Q: The target is a conserved protein from Alphaproteobacteria: MDGMTLNDFILQEPIWLRSWLFWLMFINTASILFAFTRQEAHWVLTAWLANLLFMPMLFAEFGYTRILGLSHIVFWTPLLVYLWRRRAGIELRSISGAYLWALFASNGLSLVIDYIDLARYLAGDGALT

The starting antibody Fv is: VH: QVQLVQSGAEVKKPGASVKVSCKAFGYSFDLHYIHWVRQAPGQGLEWVGWINPLNGIANYAQKFQGRVTMTRDTSISTAYMELSRLRSDDTAVYYCAREMLFFITLDIWGQGTMVTVSS VL: DIQMTQSPSSVSASVGDRVTIACRASESVGGALNWYQQRPGKAPQLLIYAASTLQSGVPSRFSGSGSGTDFTLTINSLQPEDFATYYCQQDATDPYTFGGGTKLEIK

Structure prediction before any mutation:
């Protein structure tokens, strides 16, 4: 446990989970391409940067457990509420609009799992290993 | 300094159209939605709609659907509201207002444009 | 459309008084409520957003509370510059409707 990084634990997971986590990292980081021209992407980048700071703090305090999903819950829940409320202004037929919808779907699916993980953690089933 | 400067007062006859302009200063115009809100003399505020300046998508209150058109010219950081088939009850001050980042909240307002519709 | 009902429609109060203005939504708006101040002859100015968050530069004597359908704006220790009309606005659902306004007159 001590001396293993978060990445070390993730590398032990099945290929499908590693691929999913890489996609989440990719789609959220890609917000940099749109953040300075589109308000919604600015929010995505801000929430992602906050997550990148908060997730390591959760890992350092609690280790590799289901509580790690709390980082997504804290920052992506208000992000997705915001995006949903603004959906009329997000055109699917543009590159930045299609990106935002893809991000909404990706982070939304992750949040379903994150809320389940939080519930399991609070019920005493917190270990991911 | 962040501000919105609107075009001058207009007097119109019933049945005409009016186009009010709203020029933005001191901020990234494409980044903030612009809302239009009107106020009849002695009355309250009434939301007309918004426009996303980045892509030109607009959304209107149902009351104005079919009579209002919101546009923008990003090269001069200017939003426009055009109201057609004017009636006497369209007499009001028309405000543009900037939506703040992260919230659907109007933090910067233009000075208002009086539109008078009279026979 | 969500109807926003403000009460009272007008109030007279003295400098130093505590004034409370109510705003009721016809259906739940969660915390998506804004308060604006409009002085005579001027454009509205944002006071409070997200039901209870003060806009930068707004004096701390202003406070907002409530959620769902019932909201209040409270002004503690009323000042002469607070003579204005106050509007609530919901931003939960299009159209983003305003309340009818509350005119605050200072004796």
């Amino acid at each position: 446990m001590d001396g293993m990084t978060l990445n070390d634990f993730i590398l032990q997971e099945p290929i499908w989970l590693r691929s999913w986590l890489f996609w989440l990292m990719f789609i959220n980081t890609a917000s940099i391409l749109f953040a300075f021209t589109r308000q919604e992407a600015h929010w995505v980048l801000t929430a992602w940067l906050a997550n990148l700071l908060f997730m390591p703090m959760l890992f350092a305090e609690f280790g590799y457990t289901r509580i790690l999903g709390l980082s997504h819950i804290v920052f992506w829940t208000p992000l997705l509420v915001y995006l949903w409320r603004r959906r009329a202004g997000i055109e699917l037929r543009s590159i930045s609009g299609a990106y935002l919808w893809a991000l909404f779907a990706s982070n939304g699916l992750s949040l379903v799992i994150d809320y389940i993980d939080l519930a399991r953690y609070l019920a005493g089933d917190g270990a991911l290993t | 300094q962040v501000q919105l400067v609107q075009s001058g007062a207009e007097v119109k006859k019933p049945g005409a159209s009016v186009k009010v302009s709203c020029k933005a200063f001191g901020y990234s115009f494409d980044l903030h939605y612009i809302h239009w809100v009107r106020q009849a003399p002695g009355q309250g505020l009434e939301w007309v709609g918004w426009i996303n300046p980045l892509n030109g998508i607009a959304n209107y209150a149902q009351k104005f659907q079919g009579r209002v058109t919101m546009t923008r010219d990003t090269s001069i950081s200017t939003a426009y509201m055009e109201l057609s088939r004017l009636r006497s009850d369209d007499t009001a001050v028309y405000y543009c207002a900037r939506e703040m980042l992260f919230f659907i909240t109007l933090d910067i307002w233009g000075q208002g444009t009086m539109v008078t519709v009279s026979s | 459309d969500i109807q926003m009902t403000q009460s009272p429609s007008s109030v007279s109060a003295s400098v130093g008084d505590r004034v409370t203005i109510a705003c009721r939504a016809s259906e739940s708006v969660g915390g998506a409520l804004n308060w604006y101040q409009q002085r005579p002859g001027k454009a509205p100015q944002l006071l409070i957003y997200a039901a209870s968050t003060l806009q930068s530069g707004v004096p701390s004597r202003f406070s907002g509370s409530g959620s769902g359908t019932d909201f209040t704006l409270t002004i503690n220790s009323l000042q002469p510059e607070d003579f204005a009309t106050y509007y609530c606005q919901q931003d939960a659902t299009d159209p983003y409707t305003f309340g009818g306004g509350t005119k605050l007159e200072i004796k």

Where do they meet?

A: The antibody covers two stretches of target loop and helix, Arg38 to Trp43 and Arg85 to Glu91, mostly with its heavy-chain loops. Numbering is sequential along each chain. All structures here are predictions, and every outcome is computed rather than measured.

Q: What does heavy-chain N55D/F102S do?

A: Asn55 in CDR-H2 hydrogen-bonds to the backbone of target Gly89, and Phe102 in CDR-H3 rests against target His42 and Trp43. The mutant ranks worse than the start. It has no reliable pose, but losing an amide donor and an aromatic ring could explain the drop.

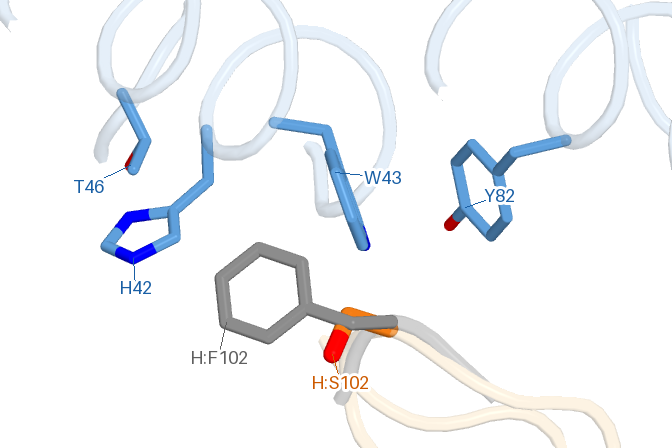
Heavy-chain F102S, overlaid on the starting pose near target His42 and Trp43, with the old side chain gray, the new orange and the target blue. The close-ups each come from a single predicted structure, whose polar contacts are dashed; the discussion ignores those that don't recur across predictions.

Q: And heavy-chain N55Y with light-chain D91N?

A: Asn55 bonds to target Gly89, while Asp91 in CDR-L3 holds target Arg85 by a salt bridge and a backbone hydrogen bond. Binding is predicted to be much weaker. The geometry is uncertain, though asparagine lacks the bridge's charge and tyrosine may crowd the target.

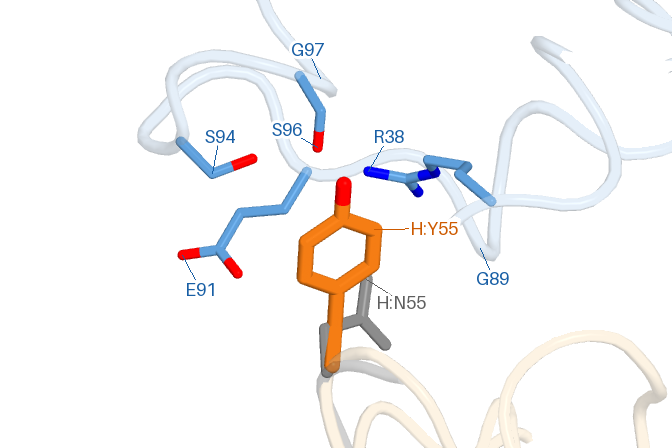
Heavy-chain N55Y, overlaid on the starting pose near target Gly89 and Glu91.

Q: What about heavy-chain E99I with light-chain D91L?

A: Glu99 in CDR-H3 pairs with target Arg86, as Asp91 does with target Arg85. The calculation strongly disfavors this mutant and cannot place it reliably. Presumably both arginines are left without a countercharge.

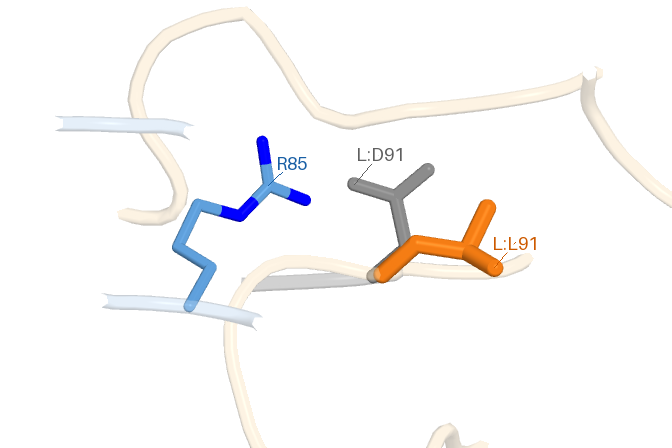
Light-chain D91L, overlaid on the starting pose beside target Arg85.

Q: Suppose light-chain D91L accompanies heavy-chain Y33N instead?

A: Tyr33 in CDR-H1 hydrogen-bonds to target Glu40 and leans on Arg86, next to Asp91's partner, Arg85. This pair ranks far worse. No dependable pose emerges, and either the missing ring or the missing charge could be responsible.

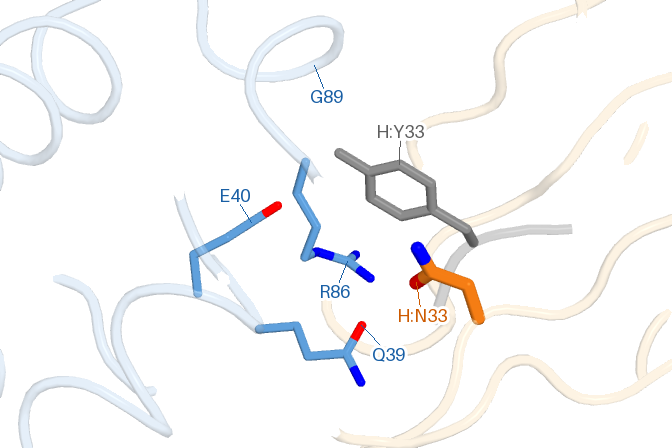
Heavy-chain Y33N near target Glu40 and Arg86.

Q: How does heavy-chain N55Y/F102R fare?

A: It replaces the amide at target Gly89 and the ring at target His42 and Trp43, and is predicted to destabilize the complex greatly. Its contacts are unresolved, but arginine probably suits that aromatic patch poorly, and tyrosine may add a clash.

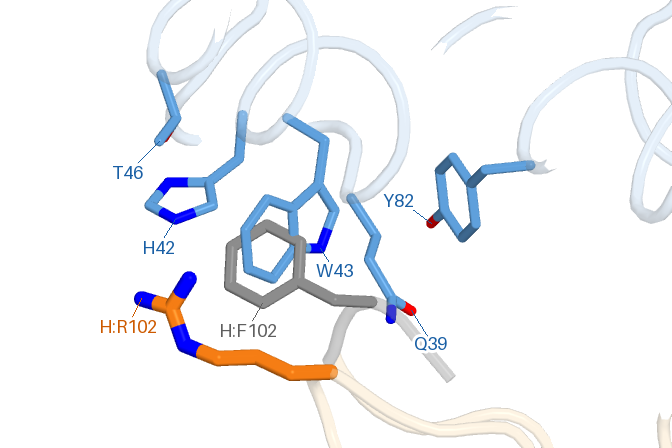
Heavy-chain F102R near target His42, Trp43 and Tyr82.

Q: What happens with heavy-chain W50I?

A: Trp50 in CDR-H2 lies over target Ala88 and Gly89. The mutant is predicted to bind more weakly. Its placement is unclear; a broad, flat ring likely covers these small residues better than a short, branched side chain.

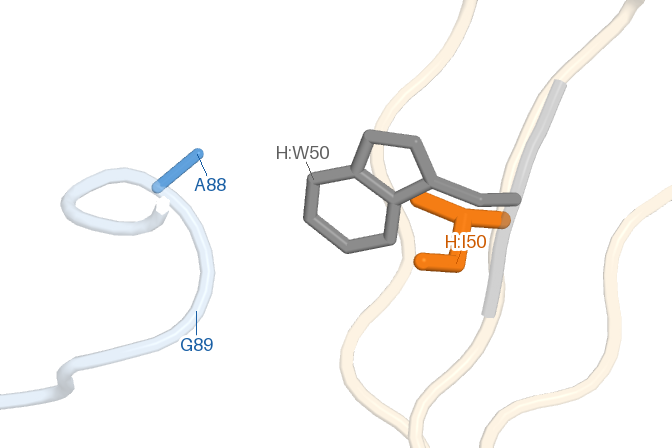
Heavy-chain W50I beside target Ala88 and Gly89.

Q: And heavy-chain N55K?

A: This changes only the residue bonded to the backbone of target Gly89. It ranks far worse, so the start remains the incumbent. There is no trustworthy pose, but together with the aspartate and tyrosine mutants, it suggests that this spot needs a short, neutral amide.

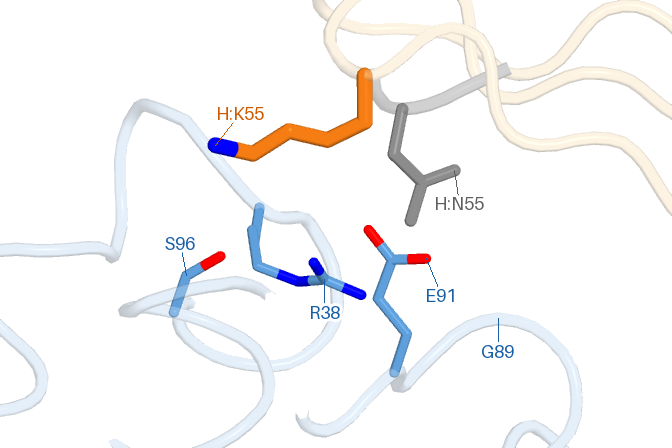
Heavy-chain N55K near target Arg38, Gly89 and Glu91.

Q: What of heavy-chain Y33R/I104E?

A: Tyr33 meets target Glu40 and Arg86, and Ile104 in CDR-H3 sits against target Arg85. The pair is heavily disfavored by the calculation. Although each new charge has a potential partner nearby, no convincing arrangement forms, perhaps because these positions depend on packing.

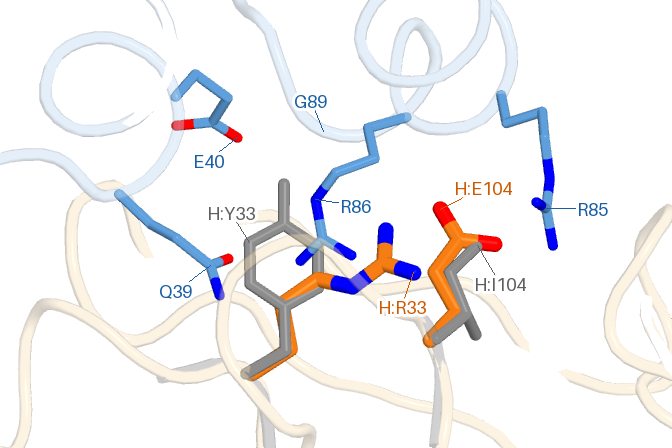
Heavy-chain Y33R/I104E, overlaid on the starting pose near target Glu40, Arg85 and Arg86.

Q: What does heavy-chain L54N do?

A: Leu54 in CDR-H2 rests on target Arg38. The mutant is predicted to bind more tightly and becomes the incumbent. Asn54 keeps that contact and hydrogen-bonds to the backbone of target Thr37, so an amide seems better suited to this loop. Elsewhere, heavy-chain Phe102 trades target His42 for Tyr82, heavy-chain Leu101 reaches target Trp43, and a backbone bond to target Gln39 passes from heavy-chain Met100 to Leu31.

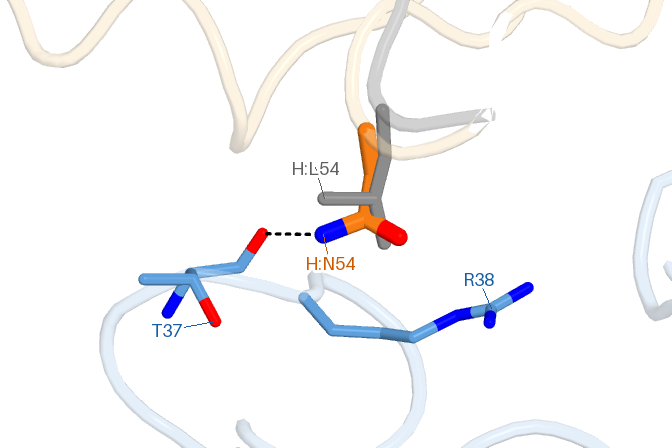
Heavy-chain L54N beside target Thr37 and Arg38.

Q: How about heavy-chain I104L with light-chain A32F?

A: In the incumbent, Ile104 only grazes target Arg85 and Arg86, and Ala32 in CDR-L1 scarcely reaches Arg85. The mutant ranks better, and both substitutions carry forward. Leu104 now presses on both arginines and Phe32 on Arg85. Heavy-chain Tyr33 also regains target Arg86, and heavy-chain Phe102 adds a backbone bond to target Gln39. Closer packing around the long arginine side chains probably helps, though neither substitution can be credited alone.

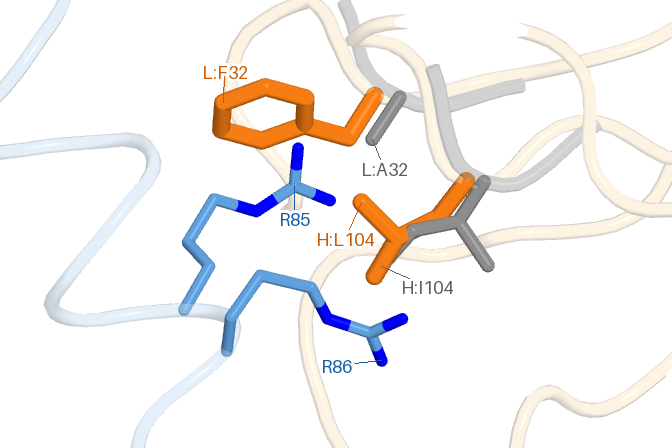
Heavy-chain I104L and light-chain A32F around target Arg85 and Arg86.

Q: And heavy-chain N54D with light-chain F32L?

A: Asn54 engages target Thr37 and Arg38, and Phe32 covers target Arg85. Predicted binding is far weaker than the incumbent's. Asp54 gains a salt bridge to Arg38 but loses the backbone bond. Leu32 still meets Arg85, while heavy-chain Leu104 loses target Arg86. The new bridge apparently cannot make up for the other changes.

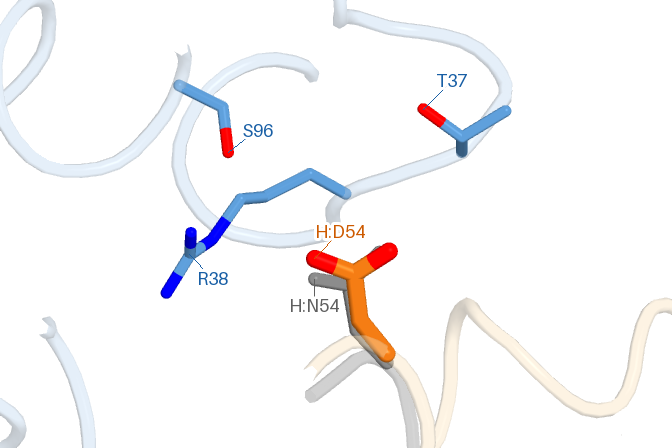
Heavy-chain N54D beside target Thr37 and Arg38.

Q: What comes of heavy-chain L101G with light-chain F32Y?

A: Leu101 in CDR-H3 lies against target Gln39 and Trp43, and Phe32 against target Arg85. The pair is predicted to stabilize the complex greatly, making this the incumbent. Gly101 makes little contact, and Tyr32 stays on Arg85. Heavy-chain Leu31, Tyr33 and Trp50 gain target Phe36, Gly89 and Arg86, respectively, although heavy-chain Phe102 loses its backbone bond. Removing bulk may let the neighboring loops settle closer, but the tyrosine could contribute too.

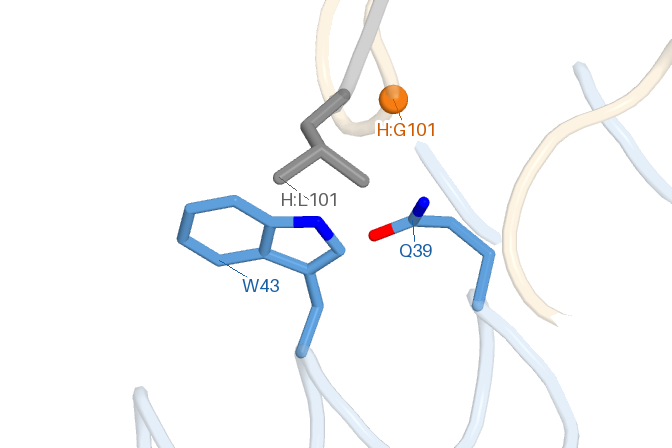
Heavy-chain L101G near target Gln39 and Trp43.

Q: What about heavy-chain Y33M with light-chain A92L?

A: Tyr33 now bonds to target Glu40 and touches Arg86 and Gly89, while Ala92 in CDR-L3 just brushes target Arg85. The mutant ranks far worse. Leu92 gains a backbone bond to Arg85, but Met33 keeps only Arg86, and heavy-chain Leu31, Trp50 and Leu104 lose some packing. Removing the tyrosine's hydroxyl and ring is a plausible cause.

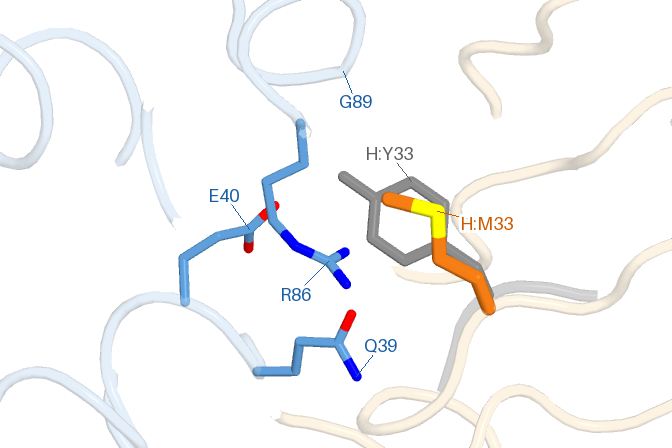
Heavy-chain Y33M near target Glu40, Arg86 and Gly89.

Q: How does heavy-chain H35L/F102L compare?

A: His35 in CDR-H1 skims target Arg86, and Phe102 nestles among target Trp43, Pro78 and Tyr82. The calculation strongly disfavors the change. Leu35 has no stable target contact, Leu102 misses Pro78, and heavy-chain Tyr33 and Trp50 lose target Gly89 and Arg86, respectively. Leucine may underfill the aromatic patch, or His35 may support its neighbors.

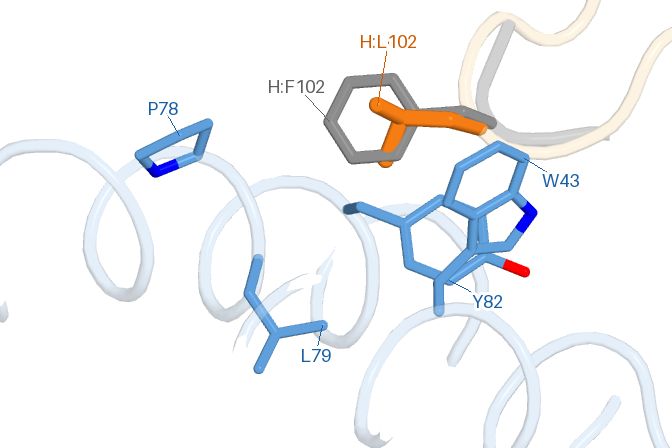
Heavy-chain F102L among target Trp43, Pro78 and Tyr82.

Q: And heavy-chain G101I?

A: Gly101 has only faint contact with target Gln39, Trp43 and Tyr82. The mutant is predicted to bind much more weakly. Ile101 meets target Gln39 and His42, yet heavy-chain Tyr33 again loses target Gly89, and Trp50 target Arg86. This supports the idea that bulk here costs packing elsewhere.

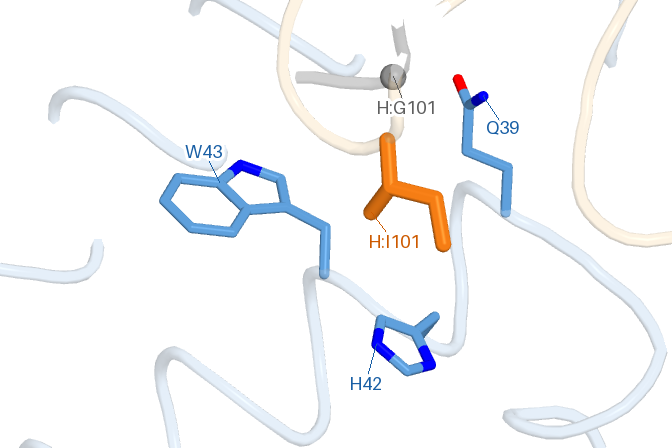
Heavy-chain G101I near target Gln39, His42 and Trp43.

Q: Which design ranks best overall?

A: The one with heavy-chain L54N/L101G/I104L and light-chain A32Y, which ranks far better than the start and has a confidently predicted interface: VH: QVQLVQSGAEVKKPGASVKVSCKAFGYSFDLHYIHWVRQAPGQGLEWVGWINPNNGIANYAQKFQGRVTMTRDTSISTAYMELSRLRSDDTAVYYCAREMGFFLTLDIWGQGTMVTVSS VL: DIQMTQSPSSVSASVGDRVTIACRASESVGGYLNWYQQRPGKAPQLLIYAASTLQSGVPSRFSGSGSGTDFTLTINSLQPEDFATYYCQQDATDPYTFGGGTKLEIK

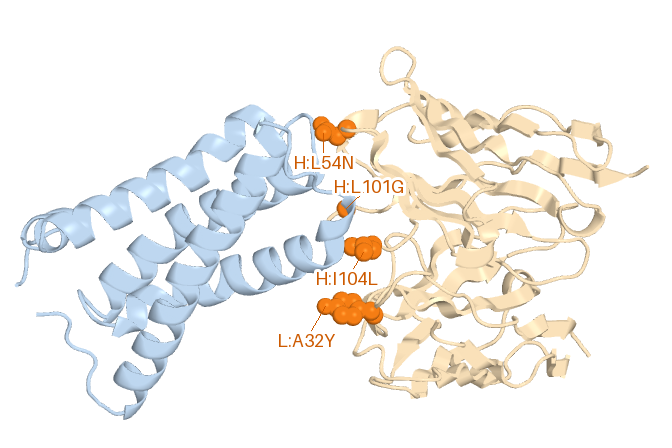
The final complex, with the target pale blue, the antibody pale orange and the substituted side chains as orange spheres.

Q: What does this target want from a binder?

A: The predictions favor giving target Arg85 and Arg86 both countercharges and packing: acids at light-chain 91 and heavy-chain 99, accompanied by heavy-chain Leu104 and an aromatic ring at light-chain 32.

Among the other heavy-chain positions, they favor Tyr33 for target Glu40, Trp50 over target Ala88 and Gly89, and Phe102 against target Trp43, Pro78 and Tyr82. Asparagines at heavy-chain 54 and 55 suit the target backbone, and glycine at 101 appears to leave room for a closer fit.

They argue against lysine at heavy-chain 55 and isoleucine at 50 or 101. Removing the acids or the other rings also looks costly, though that evidence comes from paired substitutions.